Nanobody changes against a DUF721 domain-containing protein

The target is a DUF721 domain-containing protein from Bacteroidales.

Target sequence: MKRTEAKNVGQIINDLLKKENLDVALDEHRASALWPQIVGDGINRYTISRSVTGGVMTVRLSSASLANELMLIRASIIQRINEALGREIIHEIIFK

Starting nanobody, numbered sequentially along its chain: QVQLVETGGGLVQPGGSLRLSCAASGFTMRFYDMGWARQVPGKGLEWVSRIDTPGNTDYQDSVKGRFTISRDNAKSTVYLQMNSLKPEDTAVYYCAKFNFSYSDEGALWGQGTQVTVSS

Predicted structure:
């Protein structure tokens, strides 16, 4: 007598979606954690906080002049973070 | 906007000395690593020296002990003291502003100053 139980297609799809959500959440956390390595000590010492949600990194800085200067290289920062992750996670940075 | 203006180049005999200056404007220098590179005739662009924001220095092996990089953030100026100059030091020397501490990607360079070491 042979008994076979298999997940239906809906269960397989749901399992894949849960894994993908966890993978994205982990990568967003890793992206936030990469900030000091990417920008270096000279900039990081002015960083109050940073977070990533929905592919948007929000960075609070203690210097308005630094924030204005970093706006000019935003695309380069995004590229370097995504390269370090090996995936396209960040698509926008907001300085506050 | 960002400007890096090198001065102090010239013609010097082997064994001589020169001091290069780089006047930086359009950005806040204390946030960034600064450095020097050179274009040697017949070769590509090569780095010479780098100074980070706390003031730690690094040099290409061929110039260690002869060249000294320094920075004055209050004057927005970077210096390269070049001693015991050799004909192979002949190059156009460029000041550099680095956007990132671990990379020269996206670095900005000045117009350069010619150093010629000739006997």
């Amino acid at each position: 007598m042979k008994r076979t139980e298999a997940k239906n297609v809906g269960q397989i799809i749901n399992d894949l979606l849960k894994k993908e959500n966890l993978d994205v959440a982990l990568d967003e956390h890793r992206a936030s954690a990469l900030w000091p390595q990417i920008v270096g000590d000279g900039i990081n010492r002015y960083t109050i906080s940073r977070s990533v949600t929905g592919g948007v990194m929000t960075v609070r800085l203690s210097s308005a002049s630094l924030a204005n200067e970093l706006m000019l290289i935003r695309a380069s920062i995004i590229q370097r973070i995504n390269e370090a992750l090996g995936r396209e996670i960040i698509h926008e940075i907001i300085f506050k | 906007q960002v400007q890096l203006v090198e001065t102090g180049g010239g013609l010097v005999q082997p064994g001589g000395s020169l001091r290069l200056s780089c006047a930086a404007s359009g950005f806040t220098m204390r946030f960034y690593d600064m450095g020097w590179a050179r274009q040697v005739p017949g070769k590509g662009l090569e780095w010479v020296s780098r100074i980070d924001t706390p003031g730690n220095t690094d040099y290409q092996d061929s110039v260690k002990g002869r060249f000294t990089i320094s920075r004055d953030n209050a004057k927005s100026t970077v210096y390269l003291q070049m001693n015991s100059l050799k004909p192979e030091d002949t190059a156009v020397y460029y000041c550099a502003k680095f956007n990132f501490s671990y990379s020269d990607e996206g670095a900005l360079w000045g117009q350069g100053t010619q150093v010629t070491v000739s006997s």

All structures and binding outcomes here are computed predictions, and none has been measured.

1. What does Phe31His+Asn99Ser do to the starting nanobody, whose Phe31 in CDR1 rests against target Tyr46, Leu66 and Glu69, and whose Asn99 in CDR3 lies against target Ile73? The variant ranks far lower, so the start remains the parent, the best design so far on which each round builds. No reliable binding position is predicted. Both replacements are smaller and may cover the target's helices less well, though their effects cannot be separated.

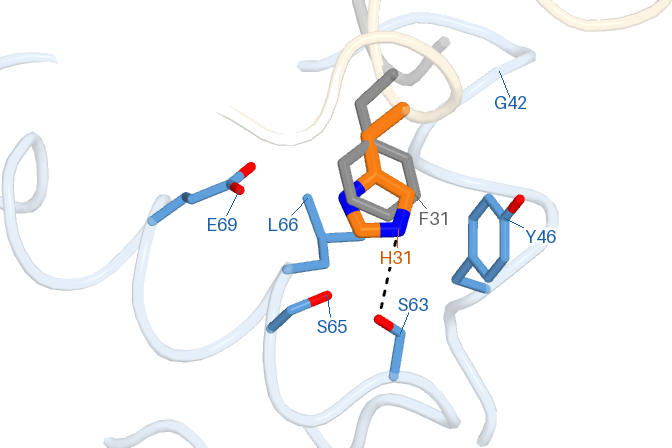
Phe31His, with the old side chain in gray, the new one in orange and target residues including Tyr46, Leu66 and Glu69 in blue. Here and below, any dashes link polar atoms that lie close in one sampled model; the text goes by what most predictions agree on, which may be fewer bonds.

2. How does Thr53Leu fare in CDR2, where the threonine sits against target Gly42? It ranks lower than the parent and is dropped. The variant cannot be placed on the target with confidence. A glycine lets neighbors come close to the helix backbone, and leucine may be too long for that approach.

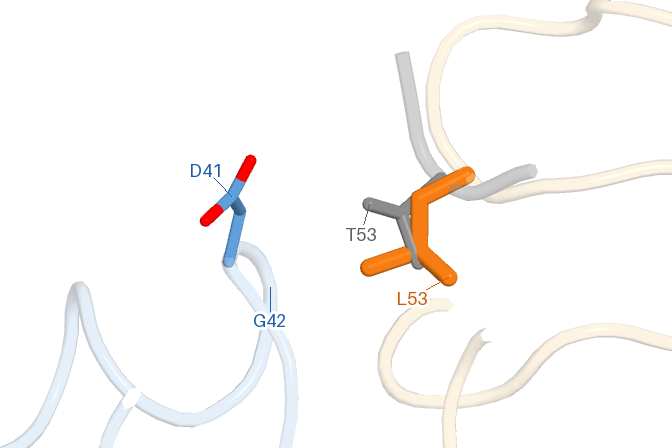
Thr53Leu beside target Asp41 and Gly42.

3. What follows from Pro54Asn, which replaces a CDR2 proline that only grazes target Asp41? The design ranks higher and becomes the parent. Asn54 forms hydrogen bonds with target Asp41 and Arg45. An amide can both donate and accept hydrogen bonds, which probably suits these oppositely charged neighbors better than a nonpolar ring does.

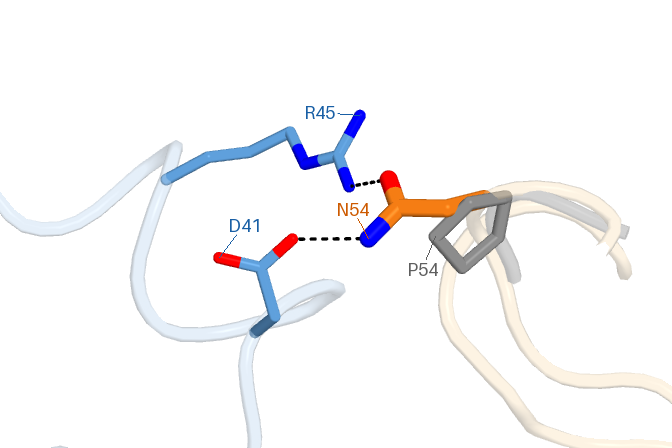
Pro54Asn with target Asp41 and Arg45.

4. Where does Arg30Lys+Ser101Pro rank, given that Arg30 in CDR1 hydrogen-bonds to target Tyr46 and Ser101 in CDR3 just brushes target Val39, Gly40 and Asp41? It ranks far higher, and both changes join Asn54 in the parent. Lys30 keeps the bond to Tyr46, while Pro101 settles against target Ile38, Val39 and Gly40. The proline ring may fit this helix end and stiffen CDR3, but the round cannot assign the gain to either change alone.

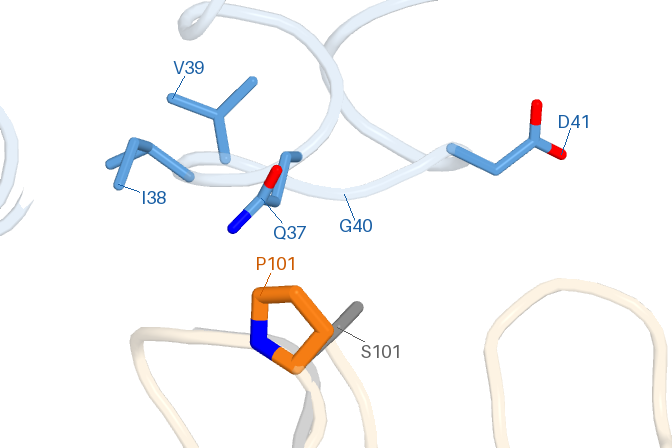
Ser101Pro along the target stretch from Gln37 to Asp41.

5. What happens with Phe27Leu+Asn99Val, when Phe27 in CDR1 hardly reaches target Glu69 and Asn99 lies against target Ile73? This pair ranks far lower and is discarded. Both new residues keep much the same contacts, and binder Tyr32 gains packing against Glu69. The contacts do not explain the drop.

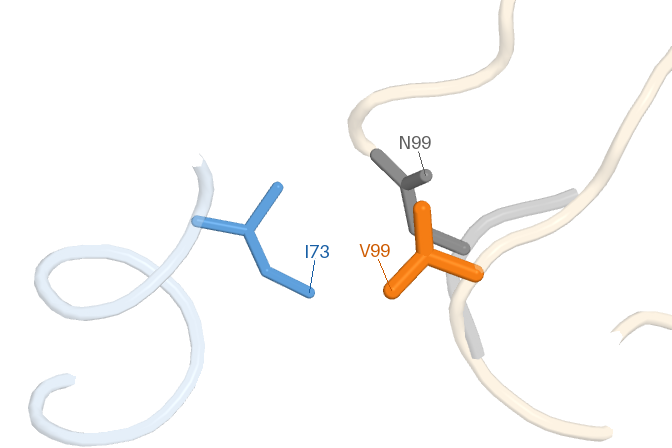
Asn99Val next to target Ile73.

6. In CDR3, Phe100 nestles among target Ile38, Ile73, Ser76, Ile77 and Arg80, and Glu105 forms a salt bridge with that arginine, so what does Phe100His+Glu105Arg do? It ranks far lower, and the parent stands. His100 hydrogen-bonds to Ser76 and the Ile38 backbone but no longer packs against Ile38 or Ile73. Arg105 pairs with target Glu83 instead of Arg80. The new polar contacts may be poor compensation for lost hydrophobic packing, although the charge reversal could also contribute.

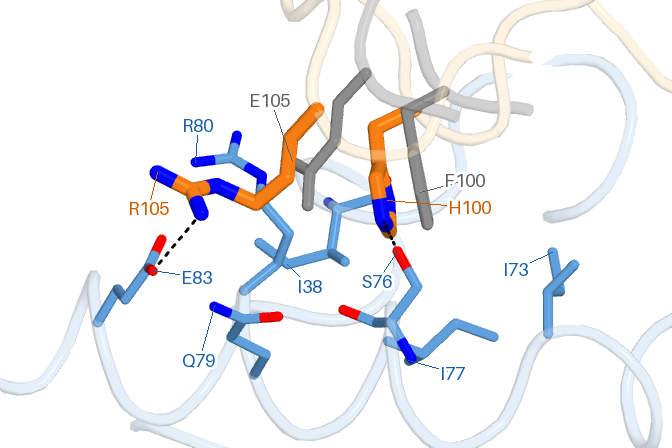
Phe100His+Glu105Arg with target Ile38, Ile73, Ser76, Ile77, Arg80 and Glu83.

7. How does the design respond to Lys30Ala, at the lysine that hydrogen-bonds to target Tyr46? The variant ranks lower, so lysine stays. Ala30 loses that bond and makes only faint contact with target Gly42. A methyl group is probably too short to reach the tyrosine.

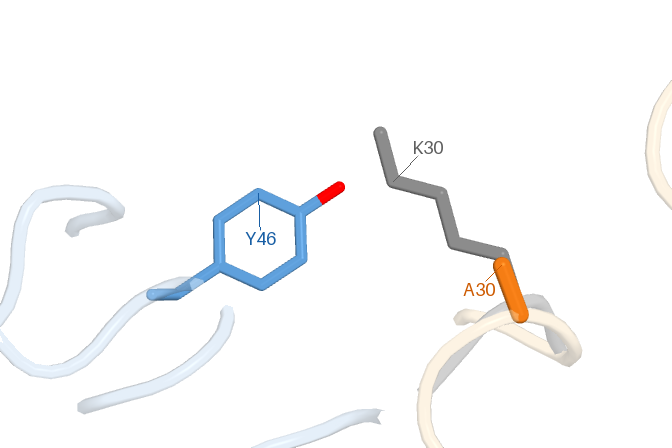
Lys30Ala near target Tyr46.

8. What about Lys30Ile, which replaces the same partner of target Tyr46 with a branched hydrocarbon? It ranks about level with the parent, which keeps Lys30. Ile30 lightly touches target Gly42 and Tyr46 without a hydrogen bond. Taken with the alanine result, this suggests that side-chain bulk or reach matters more here than the bond itself.

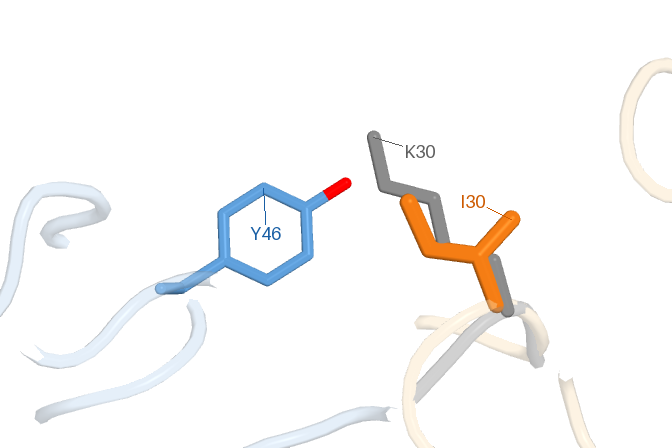
Lys30Ile near target Tyr46.

9. What is the effect of Phe100Asp, at the ring that meets target Ile38, Ile73, Ser76, Ile77 and Arg80? The design ranks far lower and is set aside. Its placement on the target is uncertain. Although Arg80 offers a positive charge nearby, burying a short carboxylate among isoleucines is probably costly, and it gives up the ring's broad surface.

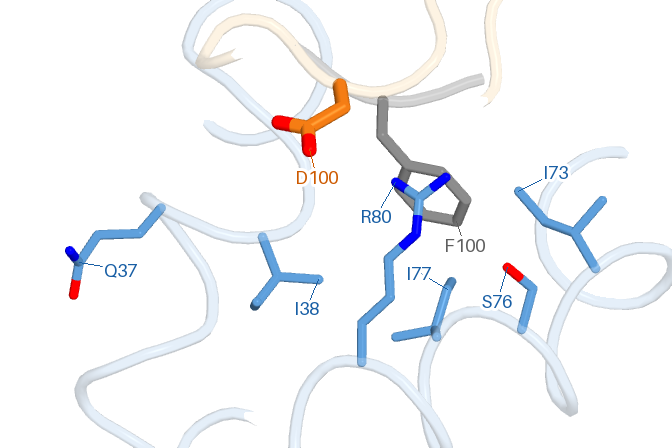
Phe100Asp amid target Ile38, Ile73, Ser76, Ile77 and Arg80.

10. How does Asn99Tyr+Phe100Val compare with a parent whose Asn99 touches target Ile73 and whose Phe100 covers the isoleucine patch around it? It ranks far lower, and neither change is kept. No dependable arrangement of the complex emerges. Valine may be too short for the patch, or tyrosine may crowd the loop, and an aromatic ring at the neighboring position does not appear to stand in for Phe100.

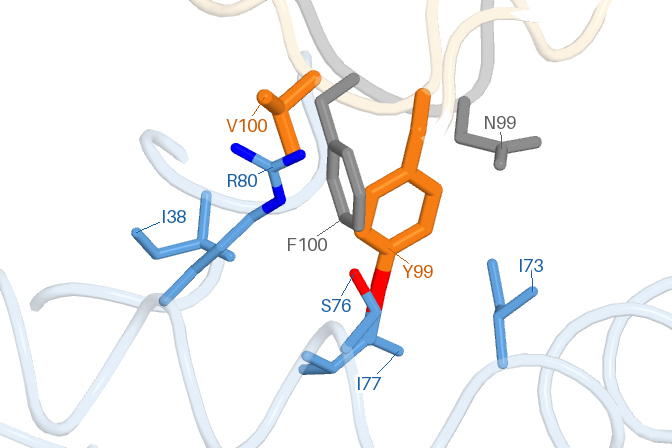
Asn99Tyr+Phe100Val with target Ile38, Ile73, Ser76, Ile77 and Arg80.

11. With Thr28 in CDR1 hydrogen-bonded to target Glu69 through backbone and side chain, and Phe100 on the isoleucine patch, what comes of Thr28Lys+Phe100Trp? The result ranks far lower, leaving the parent in place. Lys28 retains only the backbone bond. Trp100 meets target Ile73, Ser76, Ile77 and Arg80 but loses Ile38, and binder Asn99 comes away from Ile73. The larger ring may displace CDR3, and losing the threonine hydroxyl may add to the cost.

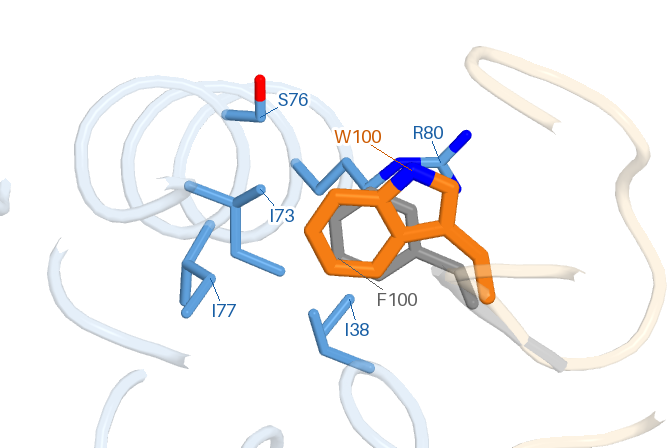
Phe100Trp among target Ile38, Ile73, Ser76, Ile77 and Arg80.

12. What does Tyr32Arg+Phe100Glu do, given that Tyr32 in CDR1 hydrogen-bonds to target Glu69 and Phe100 lies on the target's isoleucines? This variant ranks far lower and is not carried forward. The prediction gives it no trustworthy position. Each new charge has a possible partner in target Glu69 or Arg80, but putting charged groups where aromatic rings sat probably costs more than pairing could return.

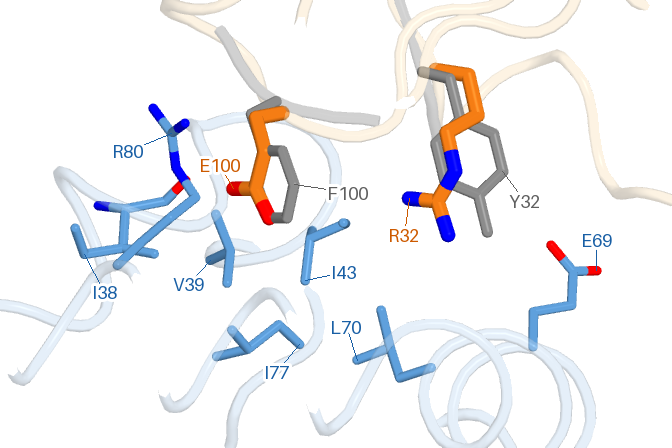
Tyr32Arg+Phe100Glu laid onto the parent's pose, with target Ile38, Ile43, Glu69, Ile77 and Arg80.

13. Where does Tyr32Phe+Asn54Gly land, when Tyr32 hydrogen-bonds to target Glu69 and Asn54 to target Asp41 and Arg45? It ranks far lower than the parent and is dropped. Phe32 rests against Glu69 without a hydrogen bond, Gly54 has no consistent target contact, and binder Lys30 loses its bond to target Tyr46. The loss of polar contacts across CDR1 and CDR2 is a likely cause.

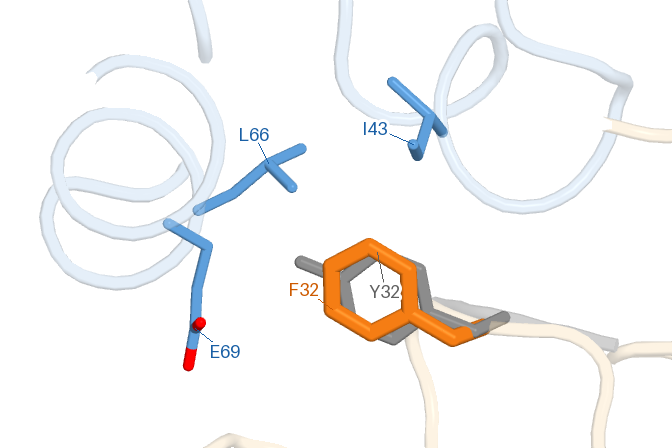
Tyr32Phe with target Ile43, Leu66 and Glu69.

14. How does Phe100Met fare, putting a flexible nonpolar chain in place of the ring that contacts target Ile38, Ile73, Ser76, Ile77 and Arg80? It ranks lower, so phenylalanine stays. Met100 keeps Ser76, Ile77 and Arg80 but misses Ile38 and Ile73, and binder Glu105 loses its salt bridge to Arg80. Hydrophobicity may explain why methionine costs less than aspartate, while the ring's shape seems to span the patch better.

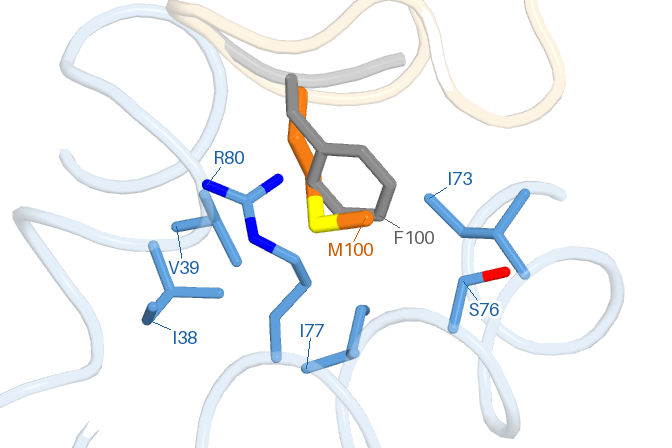
Phe100Met with target Ile38, Val39, Ile73, Ser76, Ile77 and Arg80.

15. What results from Tyr32Phe+Ser103Gln, where Tyr32 hydrogen-bonds to target Glu69 and Ser103 in CDR3 only skims target Arg80? The pair ranks lower, and the parent is retained. Phe32 lies against Glu69, while Gln103 and binder Tyr102 gain backbone hydrogen bonds with Arg80. Binder Phe31 loses its packing against Glu69, and binder Glu105 loses its salt bridge. Both rounds with Phe32 hint that the tyrosine hydroxyl is useful, though neither isolates it.

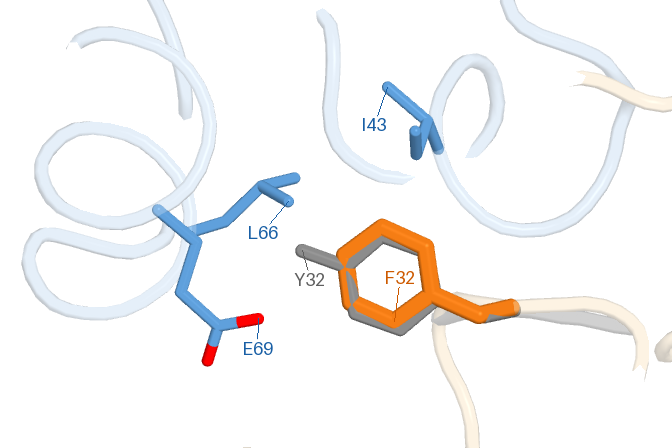
Tyr32Phe beside target Ile43, Leu66 and Glu69.

16. What happens when Glu105Asp shortens the side chain that forms a salt bridge with target Arg80? The ranking is essentially unchanged, and the parent keeps Glu105. Asp105 scarcely reaches the arginine, which suggests that this salt bridge contributes little, perhaps because water competes for both charges.

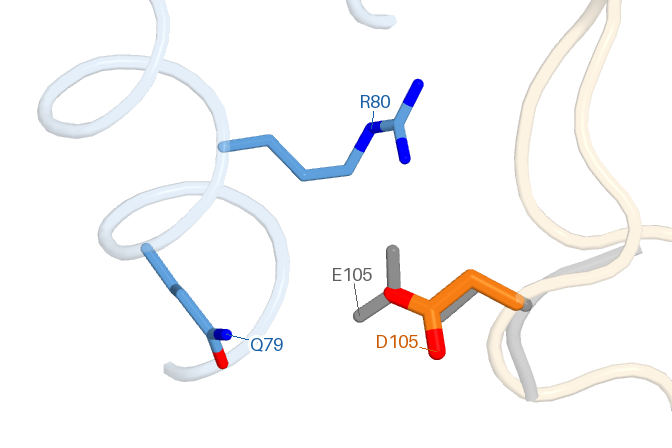
Glu105Asp near target Gln79 and Arg80.

17. Thr53 sits against target Gly42 and now also hydrogen-bonds to its backbone, while Phe100 occupies the isoleucine patch, so how does Thr53Ile+Phe100Tyr rank? It comes out far lower and is discarded. The complex cannot be modelled with confidence. Isoleucine trades a hydroxyl for bulk close to the helix, and tyrosine adds a hydroxyl in largely nonpolar surroundings. Either could disturb the fit.

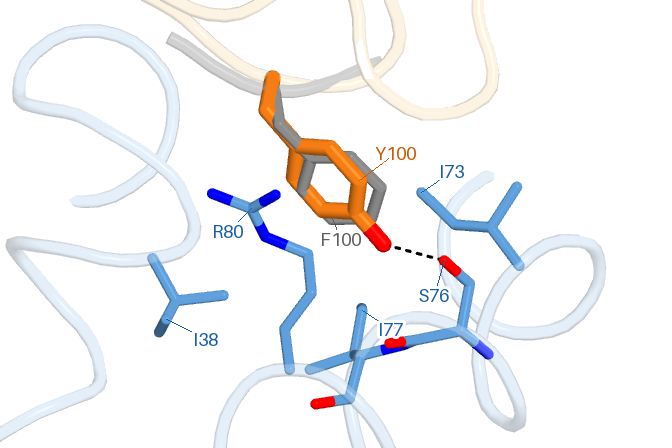
Phe100Tyr amid target Ile38, Ile73, Ser76, Ile77 and Arg80.

18. What does Pro101Glu do at the proline that lies against target Ile38, Val39 and Gly40? The design ranks far lower, so proline stays. Glu101 keeps only the packing against Gly40 and brings its negative charge close to target Asp41. Repulsion, lost packing and a looser loop are all plausible contributors.

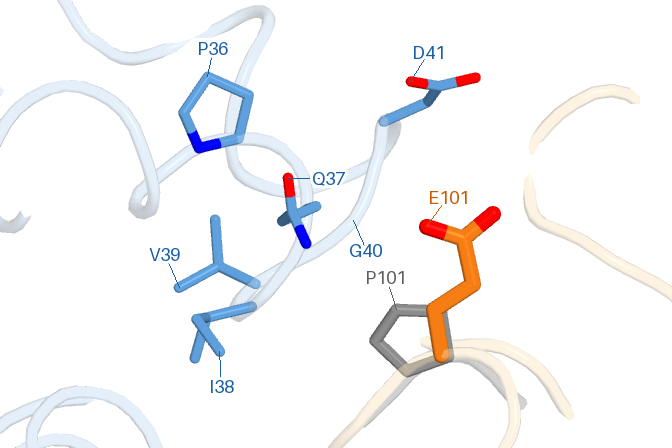
Pro101Glu along the target stretch from Pro36 to Asp41.

19. How does Asn99Tyr+Phe100Leu fare, starting from Asn99 against target Ile73 and Phe100 across the isoleucine patch? It ranks far lower and is not kept. Tyr99 still meets Ile73, while Leu100 contacts target Val39, Ile73, Ile77 and Arg80 but loses Ile38 and Ser76. Around target Glu69, binder Lys97 gains a salt bridge and Tyr32 gains packing, but Thr28 loses its hydrogen bonds and Phe31 its contact. Binder Pro101 also gains a backbone hydrogen bond with Arg80. Such widespread differences suggest that the nanobody shifts into a less favorable position.

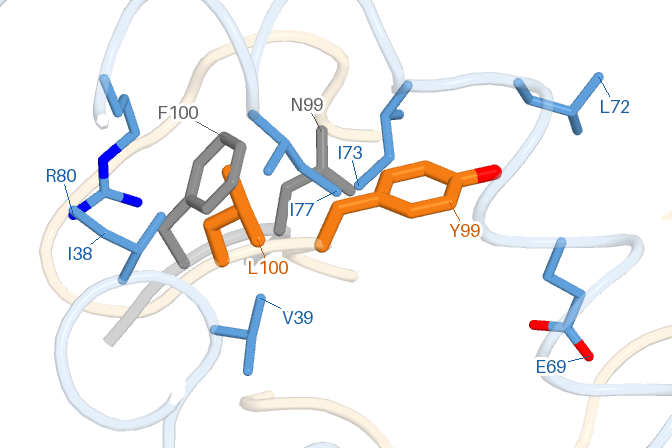
Asn99Tyr+Phe100Leu with target Ile38, Val39, Glu69, Ile73, Ile77 and Arg80.

The best design overall is the parent from round 4, which carries Arg30Lys+Pro54Asn+Ser101Pro. It ranks far higher than the start, and its interface is predicted with moderate confidence.

Its sequence: QVQLVETGGGLVQPGGSLRLSCAASGFTMKFYDMGWARQVPGKGLEWVSRIDTNGNTDYQDSVKGRFTISRDNAKSTVYLQMNSLKPEDTAVYYCAKFNFPYSDEGALWGQGTQVTVSS

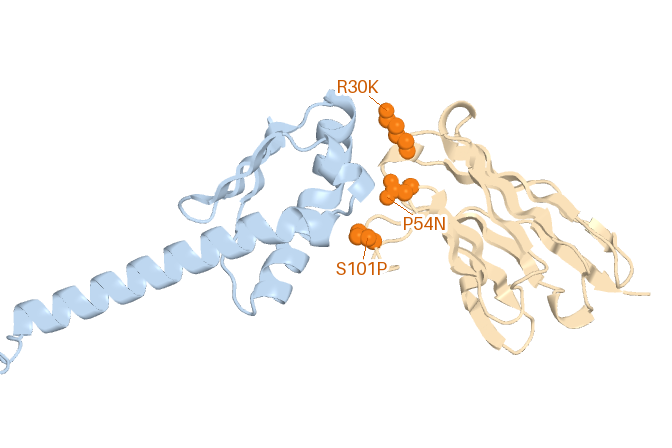
The whole final complex, with the target in pale blue, the binder in pale orange and the side chains that differ from the start as orange spheres.

Against this target, the predictions favor a hydrophobic CDR3 contact supported by hydrogen bonds from the other loops. Binder Phe100 spans target Ile38, Ile73, Ser76, Ile77 and Arg80. Every variant that replaces it ranks lower, although only aspartate and methionine are tested alone. Beside it, the favored residues are proline at 101, against target Ile38 to Gly40, and asparagine at 99, whose replacements all come with other changes.

In CDR2, the predictions prefer a small threonine at 53 against target Gly42, and an amide at 54 that reaches target Asp41 and Arg45. In CDR1, they favor Phe31 against target Tyr46 and Leu66, with the hydroxyls of Thr28 and Tyr32 directed at target Glu69, though this evidence comes from paired changes. Binder position 30 tolerates lysine or isoleucine, and position 105 takes either acidic residue.

For predicted binding, the things to avoid in the binder are a charge or the loss of the phenyl ring at 100, an acid at 101 near target Asp41, a larger nonpolar side chain at 53, and one as short as alanine at 30.